Scientist: The target is the SUKH-3 immunity protein from Thermomonospora echinospora.
Target sequence: MCSTRPKAVPLMPGRSPQDRERRVSLHGVDPCEEYLCELRSPLRTLGCPAELVRPEPGALVLRVSYPDRPLDSEDVVCAWTEGEWWFTWIGGHIIGPAEDLGGVAIAIYRTLRDGQVPS
Starting binder: QLFFLPAAELGEAEESILRRLRRFRRRNRGQPRGSPSYQRRVRLLAQYMYNRYGVPESVVIYYYYKYA

Predicted complex (target, then binder):
Amino acid sequence: MCSTRPKAVPLMPGRSPQDRERRVSLHGVDPCEEYLCELRSPLRTLGCPAELVRPEPGALVLRVSYPDRPLDSEDVVCAWTEGEWWFTWIGGHIIGPAEDLGGVAIAIYRTLRDGQVPS
Amino acid sequence: QLFFLPAAELGEAEESILRRLRRFRRRNRGQPRGSPSYQRRVRLLAQYMYNRYGVPESVVIYYYYKYA
Repeated sequence: MCSTRPKAVPLMPGRSPQDRERRVSLHGVDPCEEYLCELRSPLRTLGCPAELVRPEPGALVLRVSYPDRPLDSEDVVCAWTEGEWWFTWIGGHIIGPAEDLGGVAIAIYRTLRDGQVPS
Repeated sequence: QLFFLPAAELGEAEESILRRLRRFRRRNRGQPRGSPSYQRRVRLLAQYMYNRYGVPESVVIYYYYKYA
């Protein structure tokens, strides 16, 4: 029978160096890049402008400005964990599931507003 | 003891928890409740509910075991 699992997700077991370097889907679109890109709109609406940056080769992040300090920012990444795509802070601390972009944007906004980004 | 939340925010949080529990039940049919993966997914849900709503982990775990 046909598979009901998404097939566009790159192999991302999360710990292999090759998996970290190769986050390309089967149809050439990186799901992490797509999710990070889509997160920009709800963040902008909440007052947290964000831009995609690649500060090092192979590492794509969403750089999110603080709502009260626009020259300060924190980086968000997207990772596969426990069978789903999740957004996390750089250190791996969980934010929320990629499927719930609006809820994740709210979580990010609250964390930035309250100065609670884990380090 | 459970924390209180504003009534409207608590209702939204409860709906979000229940929605995630229904999805979780579907994805984990047959998996042992004591397995590390099962428990890790419970903690992911609890972390997200805390990040989004400020809901204490104990409240999320209560709903999880009540409805899973």
Every structure, contact and effect on binding discussed here is a reasonable guess computed by a structure prediction model, not a measured result. The first mutant carries R23K in helix 1 and L44P in helix 2. How does it fare?

Colleague: The pair is strongly disfavored by the calculation. In the starting design, the binder's R23 forms a salt bridge with the target's E99, and L44 lies against E82, W86 and I94. With both edits, the model no longer places the binder with confidence, so the new contacts can't be read. Proline fits poorly inside a helix, which probably hurts, but the mutant doesn't separate the two edits. The starting design remains the working design.

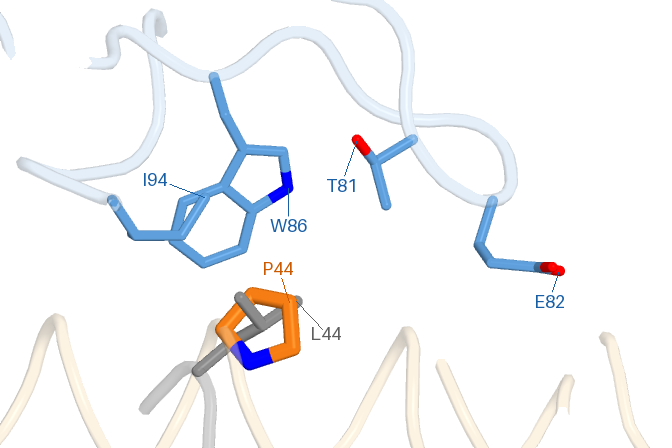
Close-up of L44P, with the old side chain in gray, the new one in orange and the target's T81, E82, W86 and I94 in blue. These views use one predicted model apiece and draw its polar contacts as dashes; the text counts only contacts that most of the models share.

Scientist: Next come R20N in helix 1 and R52W in helix 2. What happens?

Colleague: Together they are disfavored by the calculation. R20 has salt bridges with the target's E84 and E99 and rests on P97; N20 keeps only a hydrogen bond to D100. R52 pairs with D100 and covers G103, while W52 spreads over G103, I106 and A107 and hydrogen-bonds to the backbone of G103. Elsewhere, S37 and R41 lose their polar contacts with E82, though R19 and R26 pick up salt bridges with D100 and E99. Both edits remove a positive charge facing an acidic surface, a plausible cost that can't be assigned to either one. Neither is kept.

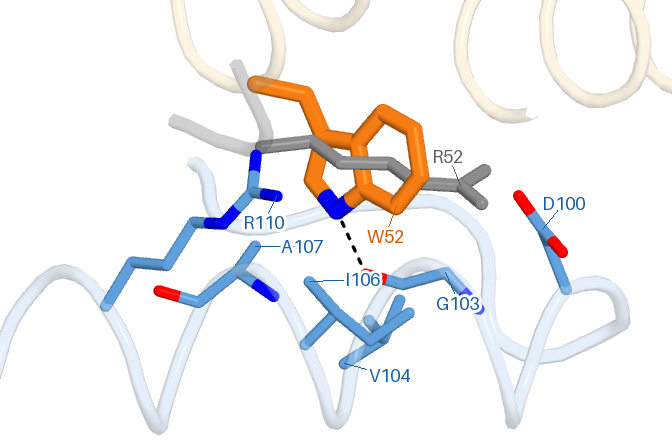
Close-up of R52W, with the target's D100, G103, V104, I106, A107 and R110.

Scientist: Now L44M alone, in helix 2?

Colleague: The calculation favors this one, and L44M enters the working design. M44 touches the same target residues as L44 did: E82, W86 and I94. Nearby, Y48 loses its contact with W86, while the backbone of Y50 gains a hydrogen bond to R110. Methionine is nonpolar like leucine but more flexible, so it may settle more easily against this surface. The contact list alone hardly explains the gain.

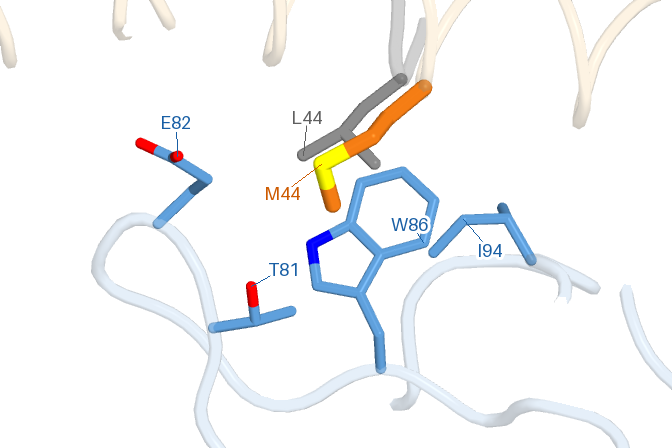
Close-up of L44M, with the target's T81, E82, W86 and I94.

Scientist: Back to helix 1, with R20K?

Colleague: R20K is neither favored nor disfavored by the calculation. In the working design, R20 rests on the target's P97 and forms a salt bridge with E99. K20 gives those up and pairs with D100 instead. The positive charge survives and simply finds another acidic partner, which would fit the flat result. The edit isn't carried forward.

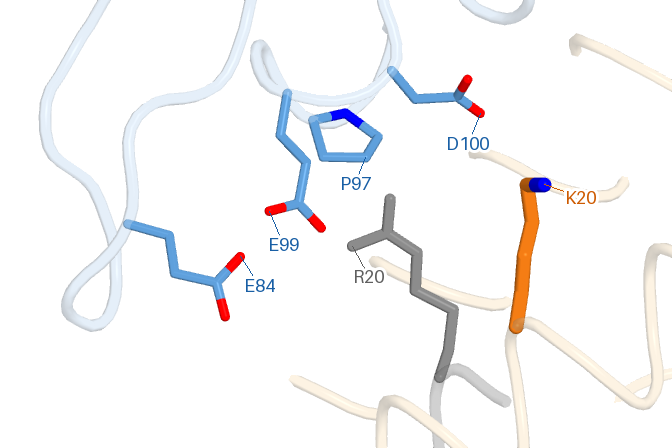
Close-up of R20K, with the target's E84, P97, E99 and D100.

Scientist: What about S37K and R52S, both in helix 2?

Colleague: This mutant is strongly disfavored by the calculation. Before the edits, S37 hydrogen-bonds to the target's E82 and R52 lies on G103. Afterwards the predicted placement is too uncertain to give reliable contacts. Serine is much smaller than arginine and probably leaves G103 less covered, but S37K could also be to blame. The working design still differs from the start only by L44M.

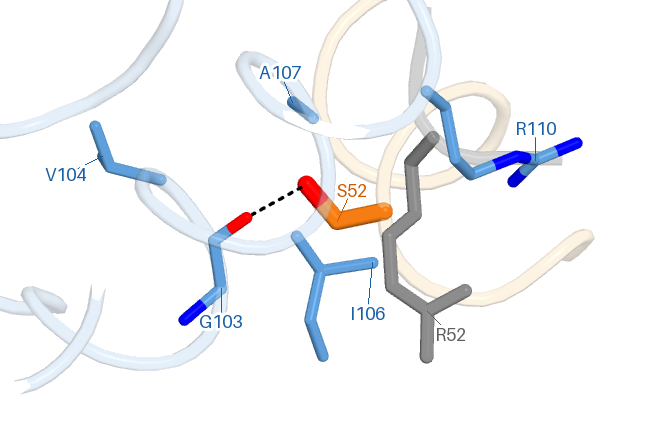
Close-up of R52S, with the target's G103, V104, I106, A107 and R110.

Scientist: And N51Q, also in helix 2?

Colleague: On its own, N51Q is strongly disfavored by the calculation. N51's side chain hydrogen-bonds to the backbone of the target's I94 and I95 and sits against A107, while its own backbone bonds to R110. With Q51, the model loses confidence in the whole arrangement. Glutamine carries the same polar group on a longer side chain, so the likely problem is size rather than polarity. N51 stays.

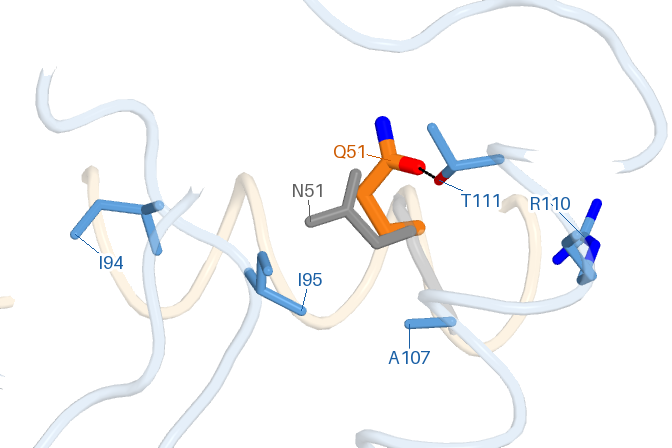
Close-up of N51Q, with the target's I94, I95, A107, R110 and T111.

Scientist: The next mutant joins R20Q in helix 1 with Q47R in helix 2. Its outcome?

Colleague: The calculation favors the pair, and both edits join L44M in the working design. R20 gives up P97 and its salt bridge with E99, and Q20 hydrogen-bonds to D100. R47 still lies against I94, as Q47 did, and Y50 gains a hydrogen bond to Q116. The edits move a positive charge from one helix to the other, which may suit the acidic target, but neither edit can be credited separately.

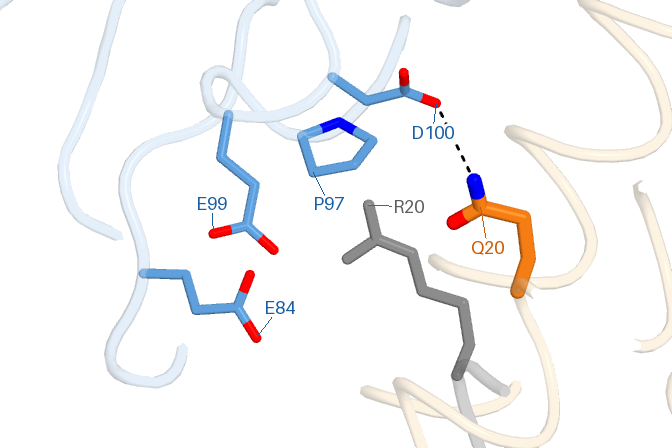
Close-up of R20Q, with the target's E84, P97, E99 and D100.

Scientist: Try R27K in helix 1 with M44K in helix 2.

Colleague: That combination is disfavored by the calculation. K27 keeps R27's salt bridge with the target's E99 and adds one with E84. M44 touches T81, E82, W86 and I94; K44 pairs with E82 and still reaches W86 and I94, but loses T81. S37 and R41 also drop their polar contacts with E82. A charged side chain is probably less at home than methionine beside W86 and I94, although the pairing leaves some doubt. Neither edit is retained.

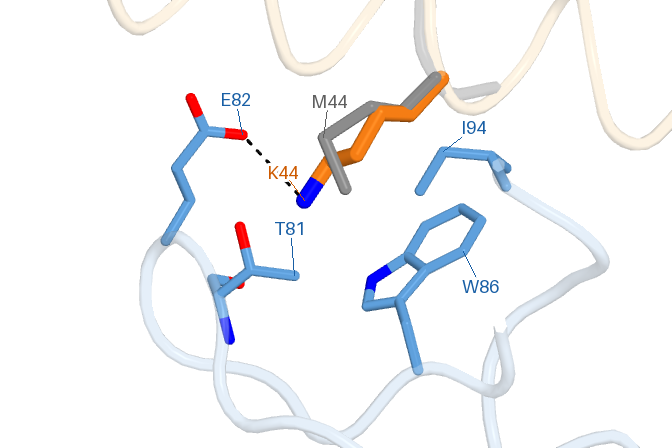
Close-up of M44K, with the target's T81, E82, W86 and I94.

Scientist: Then R40G and M44F, both in helix 2?

Colleague: Strongly disfavored by the calculation, and the binder's predicted position shifts. R40 covers the target's E82 and forms a salt bridge with it; G40 hardly reaches it. F44 still meets E82, W86 and I94 but not T81. S37 and R41 lose E82, and R47 leaves I94. New contacts from R19 to D100, R23 to P97 and R27 to E84 don't rescue the prediction. Glycine has no side chain to offer E82, a likely part of the loss, but M44F may contribute too. The working design keeps R40 and M44.

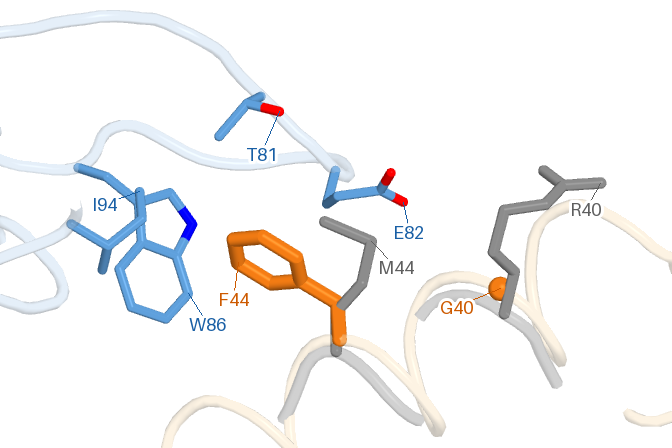
Close-up of M44F and R40G, with the old binder laid onto the new pose and the target's T81, E82, W86 and I94.

Scientist: At position 20 in helix 1, how about Q20M?

Colleague: This single edit is strongly disfavored by the calculation. Q20 hydrogen-bonds to the target's D100, and no trustworthy placement emerges once methionine replaces it. Methionine is nonpolar and can't stand in for that hydrogen bond, which presumably makes it a poor neighbor for an acidic residue. Q20 remains.

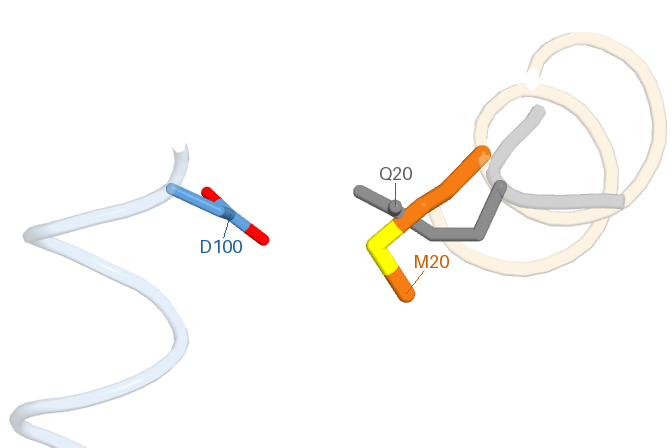
Close-up of Q20M, laid onto the earlier design's pose, with the target's D100.

Scientist: And R52Y in helix 2?

Colleague: R52Y is strongly disfavored by the calculation, with no second edit to share the blame. R52 has a salt bridge with the target's D100 and covers G103, while its backbone bonds to R110. Y52 keeps G103 and the backbone bond and adds I106, but the salt bridge goes. Q20 also loses D100, Y50 loses Q116 and N51's backbone loses R110. The extra aromatic surface apparently doesn't repay the missing charge. R52 is left in place.

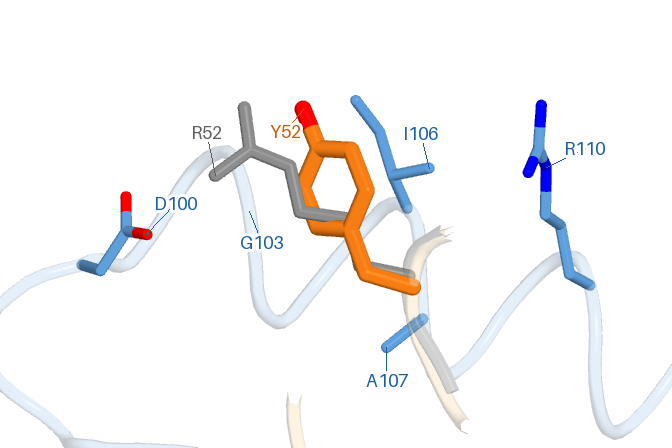
Close-up of R52Y, with the target's D100, G103, I106, A107 and R110.

Scientist: What do R41M and R52H do together in helix 2?

Colleague: They are strongly disfavored by the calculation. R41 covers the target's E82 and pairs with it; R52 has the D100, G103 and R110 contacts just described. In the mutant, none of this can be traced, because the predicted pose isn't dependable. Methionine has no charge and histidine carries at most a weaker one than arginine, so the acidic partners are probably served less well. The shares of the two edits stay unknown, and both are dropped.

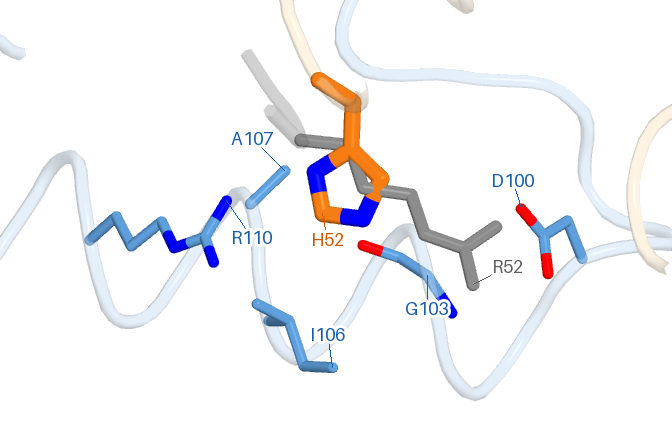
Close-up of R52H, with the target's D100, G103, I106, A107 and R110.

Scientist: Y53F, further along helix 2?

Colleague: The calculation is indifferent to it. Y53 only grazes the target's R110, and F53 does the same. Y48 no longer rests on D100, yet the ranking hardly moves. Removing a hydroxyl from a side chain at the fringe of the interface probably matters little. The working design keeps Y53.

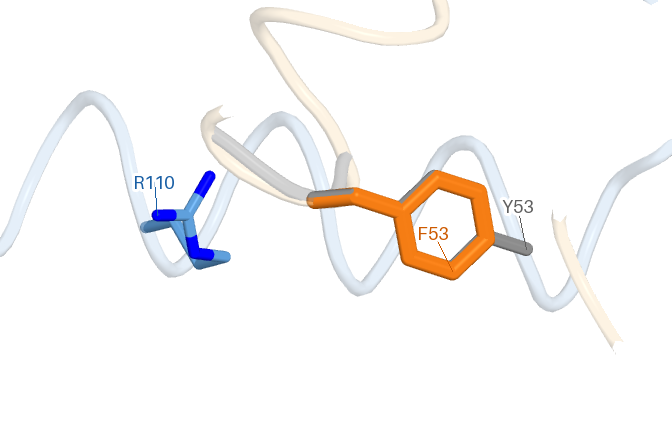
Close-up of Y53F, with the target's R110.

Scientist: R41K by itself?

Colleague: R41K leaves the calculation about level, so it isn't adopted here. K41 still lies against the target's E82 but without R41's salt bridge, and Y48 loses a hydrogen bond to the backbone of V104. Lysine is also long and positively charged, which may be enough at this position.

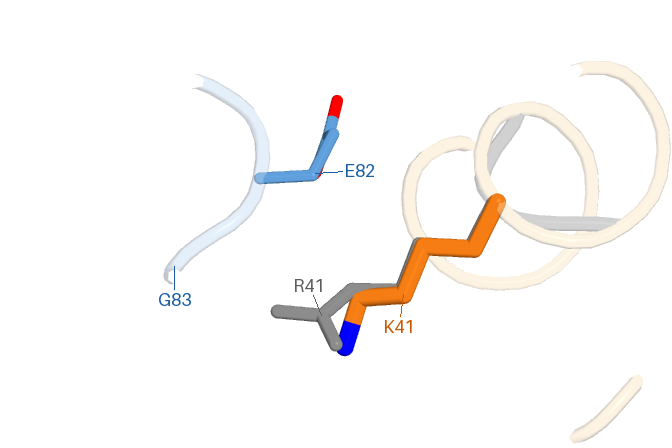
Close-up of R41K, with the target's E82 and G83.

Scientist: Now R41K again, this time with V42L beside it in helix 2?

Colleague: The pair is favored by the calculation, and both edits join R20Q, L44M and Q47R in the working design. K41 again rests on the target's E82 without the salt bridge. Neither V42 nor L42 has a steady target contact, while Q20 loses D100 and M44 loses E82. Since R41K alone is neutral, the gain seems to depend on V42L. The contacts don't explain it; the larger nonpolar side chain may help within the binder itself.

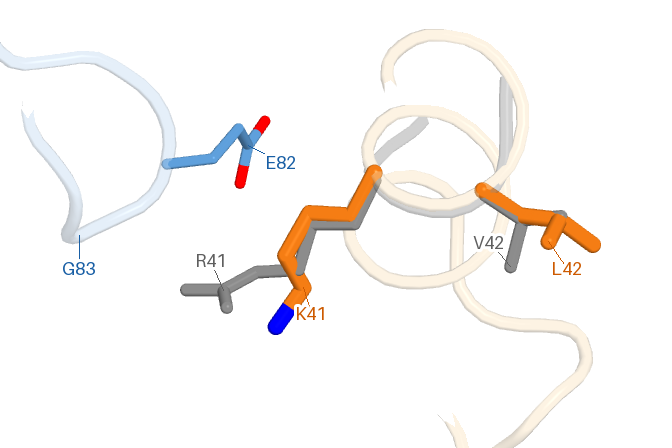
Close-up of R41K and V42L, with the target's E82 and G83.

Scientist: L10A in helix 1, together with Y53F?

Colleague: Neither favored nor disfavored by the calculation. Position 10 has no steady target contact before or after, and position 53 still only brushes R110. Small changes away from the main contacts would be expected to do little. Both edits are left out.

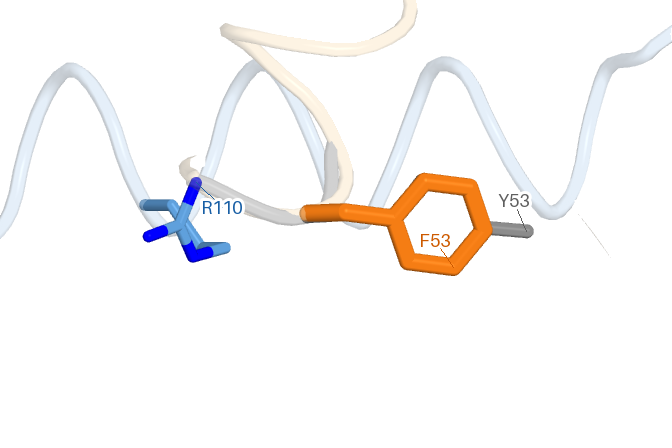
Close-up of Y53F, with the target's R110.

Scientist: And Y53F with A68V, at the binder's last residue?

Colleague: Again the calculation sees no real difference. A68 sits in a loop without a steady target contact, as does V68, and F53 meets R110 as lightly as Y53. The added bulk of valine probably has nothing on the target to meet. The working design is unchanged.

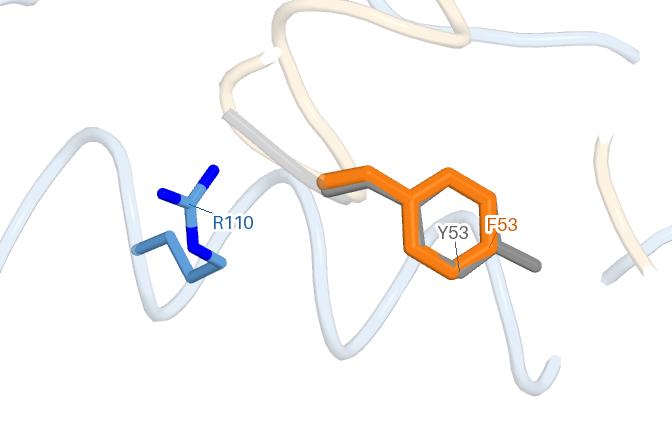
Close-up of Y53F, with the target's R110.

Scientist: Which design stands at the end?

Colleague: The one carrying R20Q, R41K, V42L, L44M and Q47R, which is strongly favored by the calculation over the start.
Final binder: QLFFLPAAELGEAEESILRQLRRFRRRNRGQPRGSPSYQRKLRMLARYMYNRYGVPESVVIYYYYKYA

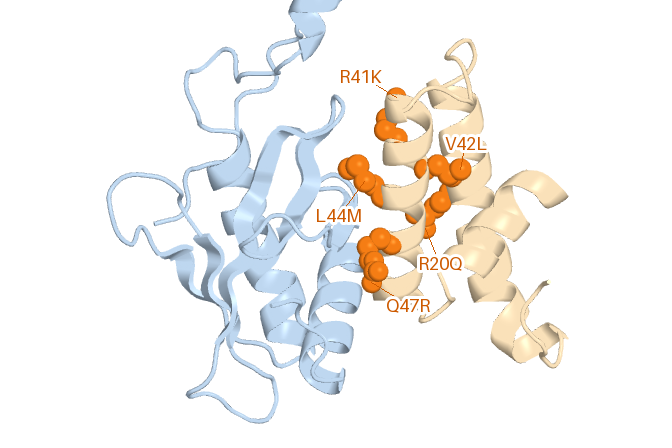
The whole final complex, with the target in pale blue, the binder in pale orange and the side chains that differ from the start as orange spheres.

Scientist: So what does this target want from a binder?

Colleague: The predictions favor a positively charged helical face against the target's acidic E82, E84, E99 and D100. In the final model, R27 pairs with E84 and E99, R40 with E82, and R52 with D100. R52 looks the most demanding: every replacement tried ranks lower, though only tyrosine was tested alone. Position 41 accepts lysine in place of arginine.

Position 44 wants a flexible, nonpolar side chain against T81, W86 and I94. Methionine is preferred to leucine, while proline, lysine and phenylalanine all appear in disfavored pairs. N51 should stay, since even glutamine is strongly disfavored there. Y48, never varied, spans G96, P97, D100, G103 and V104 and is worth keeping.

Position 20 tolerates lysine or glutamine but not methionine, so a polar side chain is the safer choice. Avoid trading charge for aromatic bulk at 52, and spend little effort on position 53, where the calculation barely responds.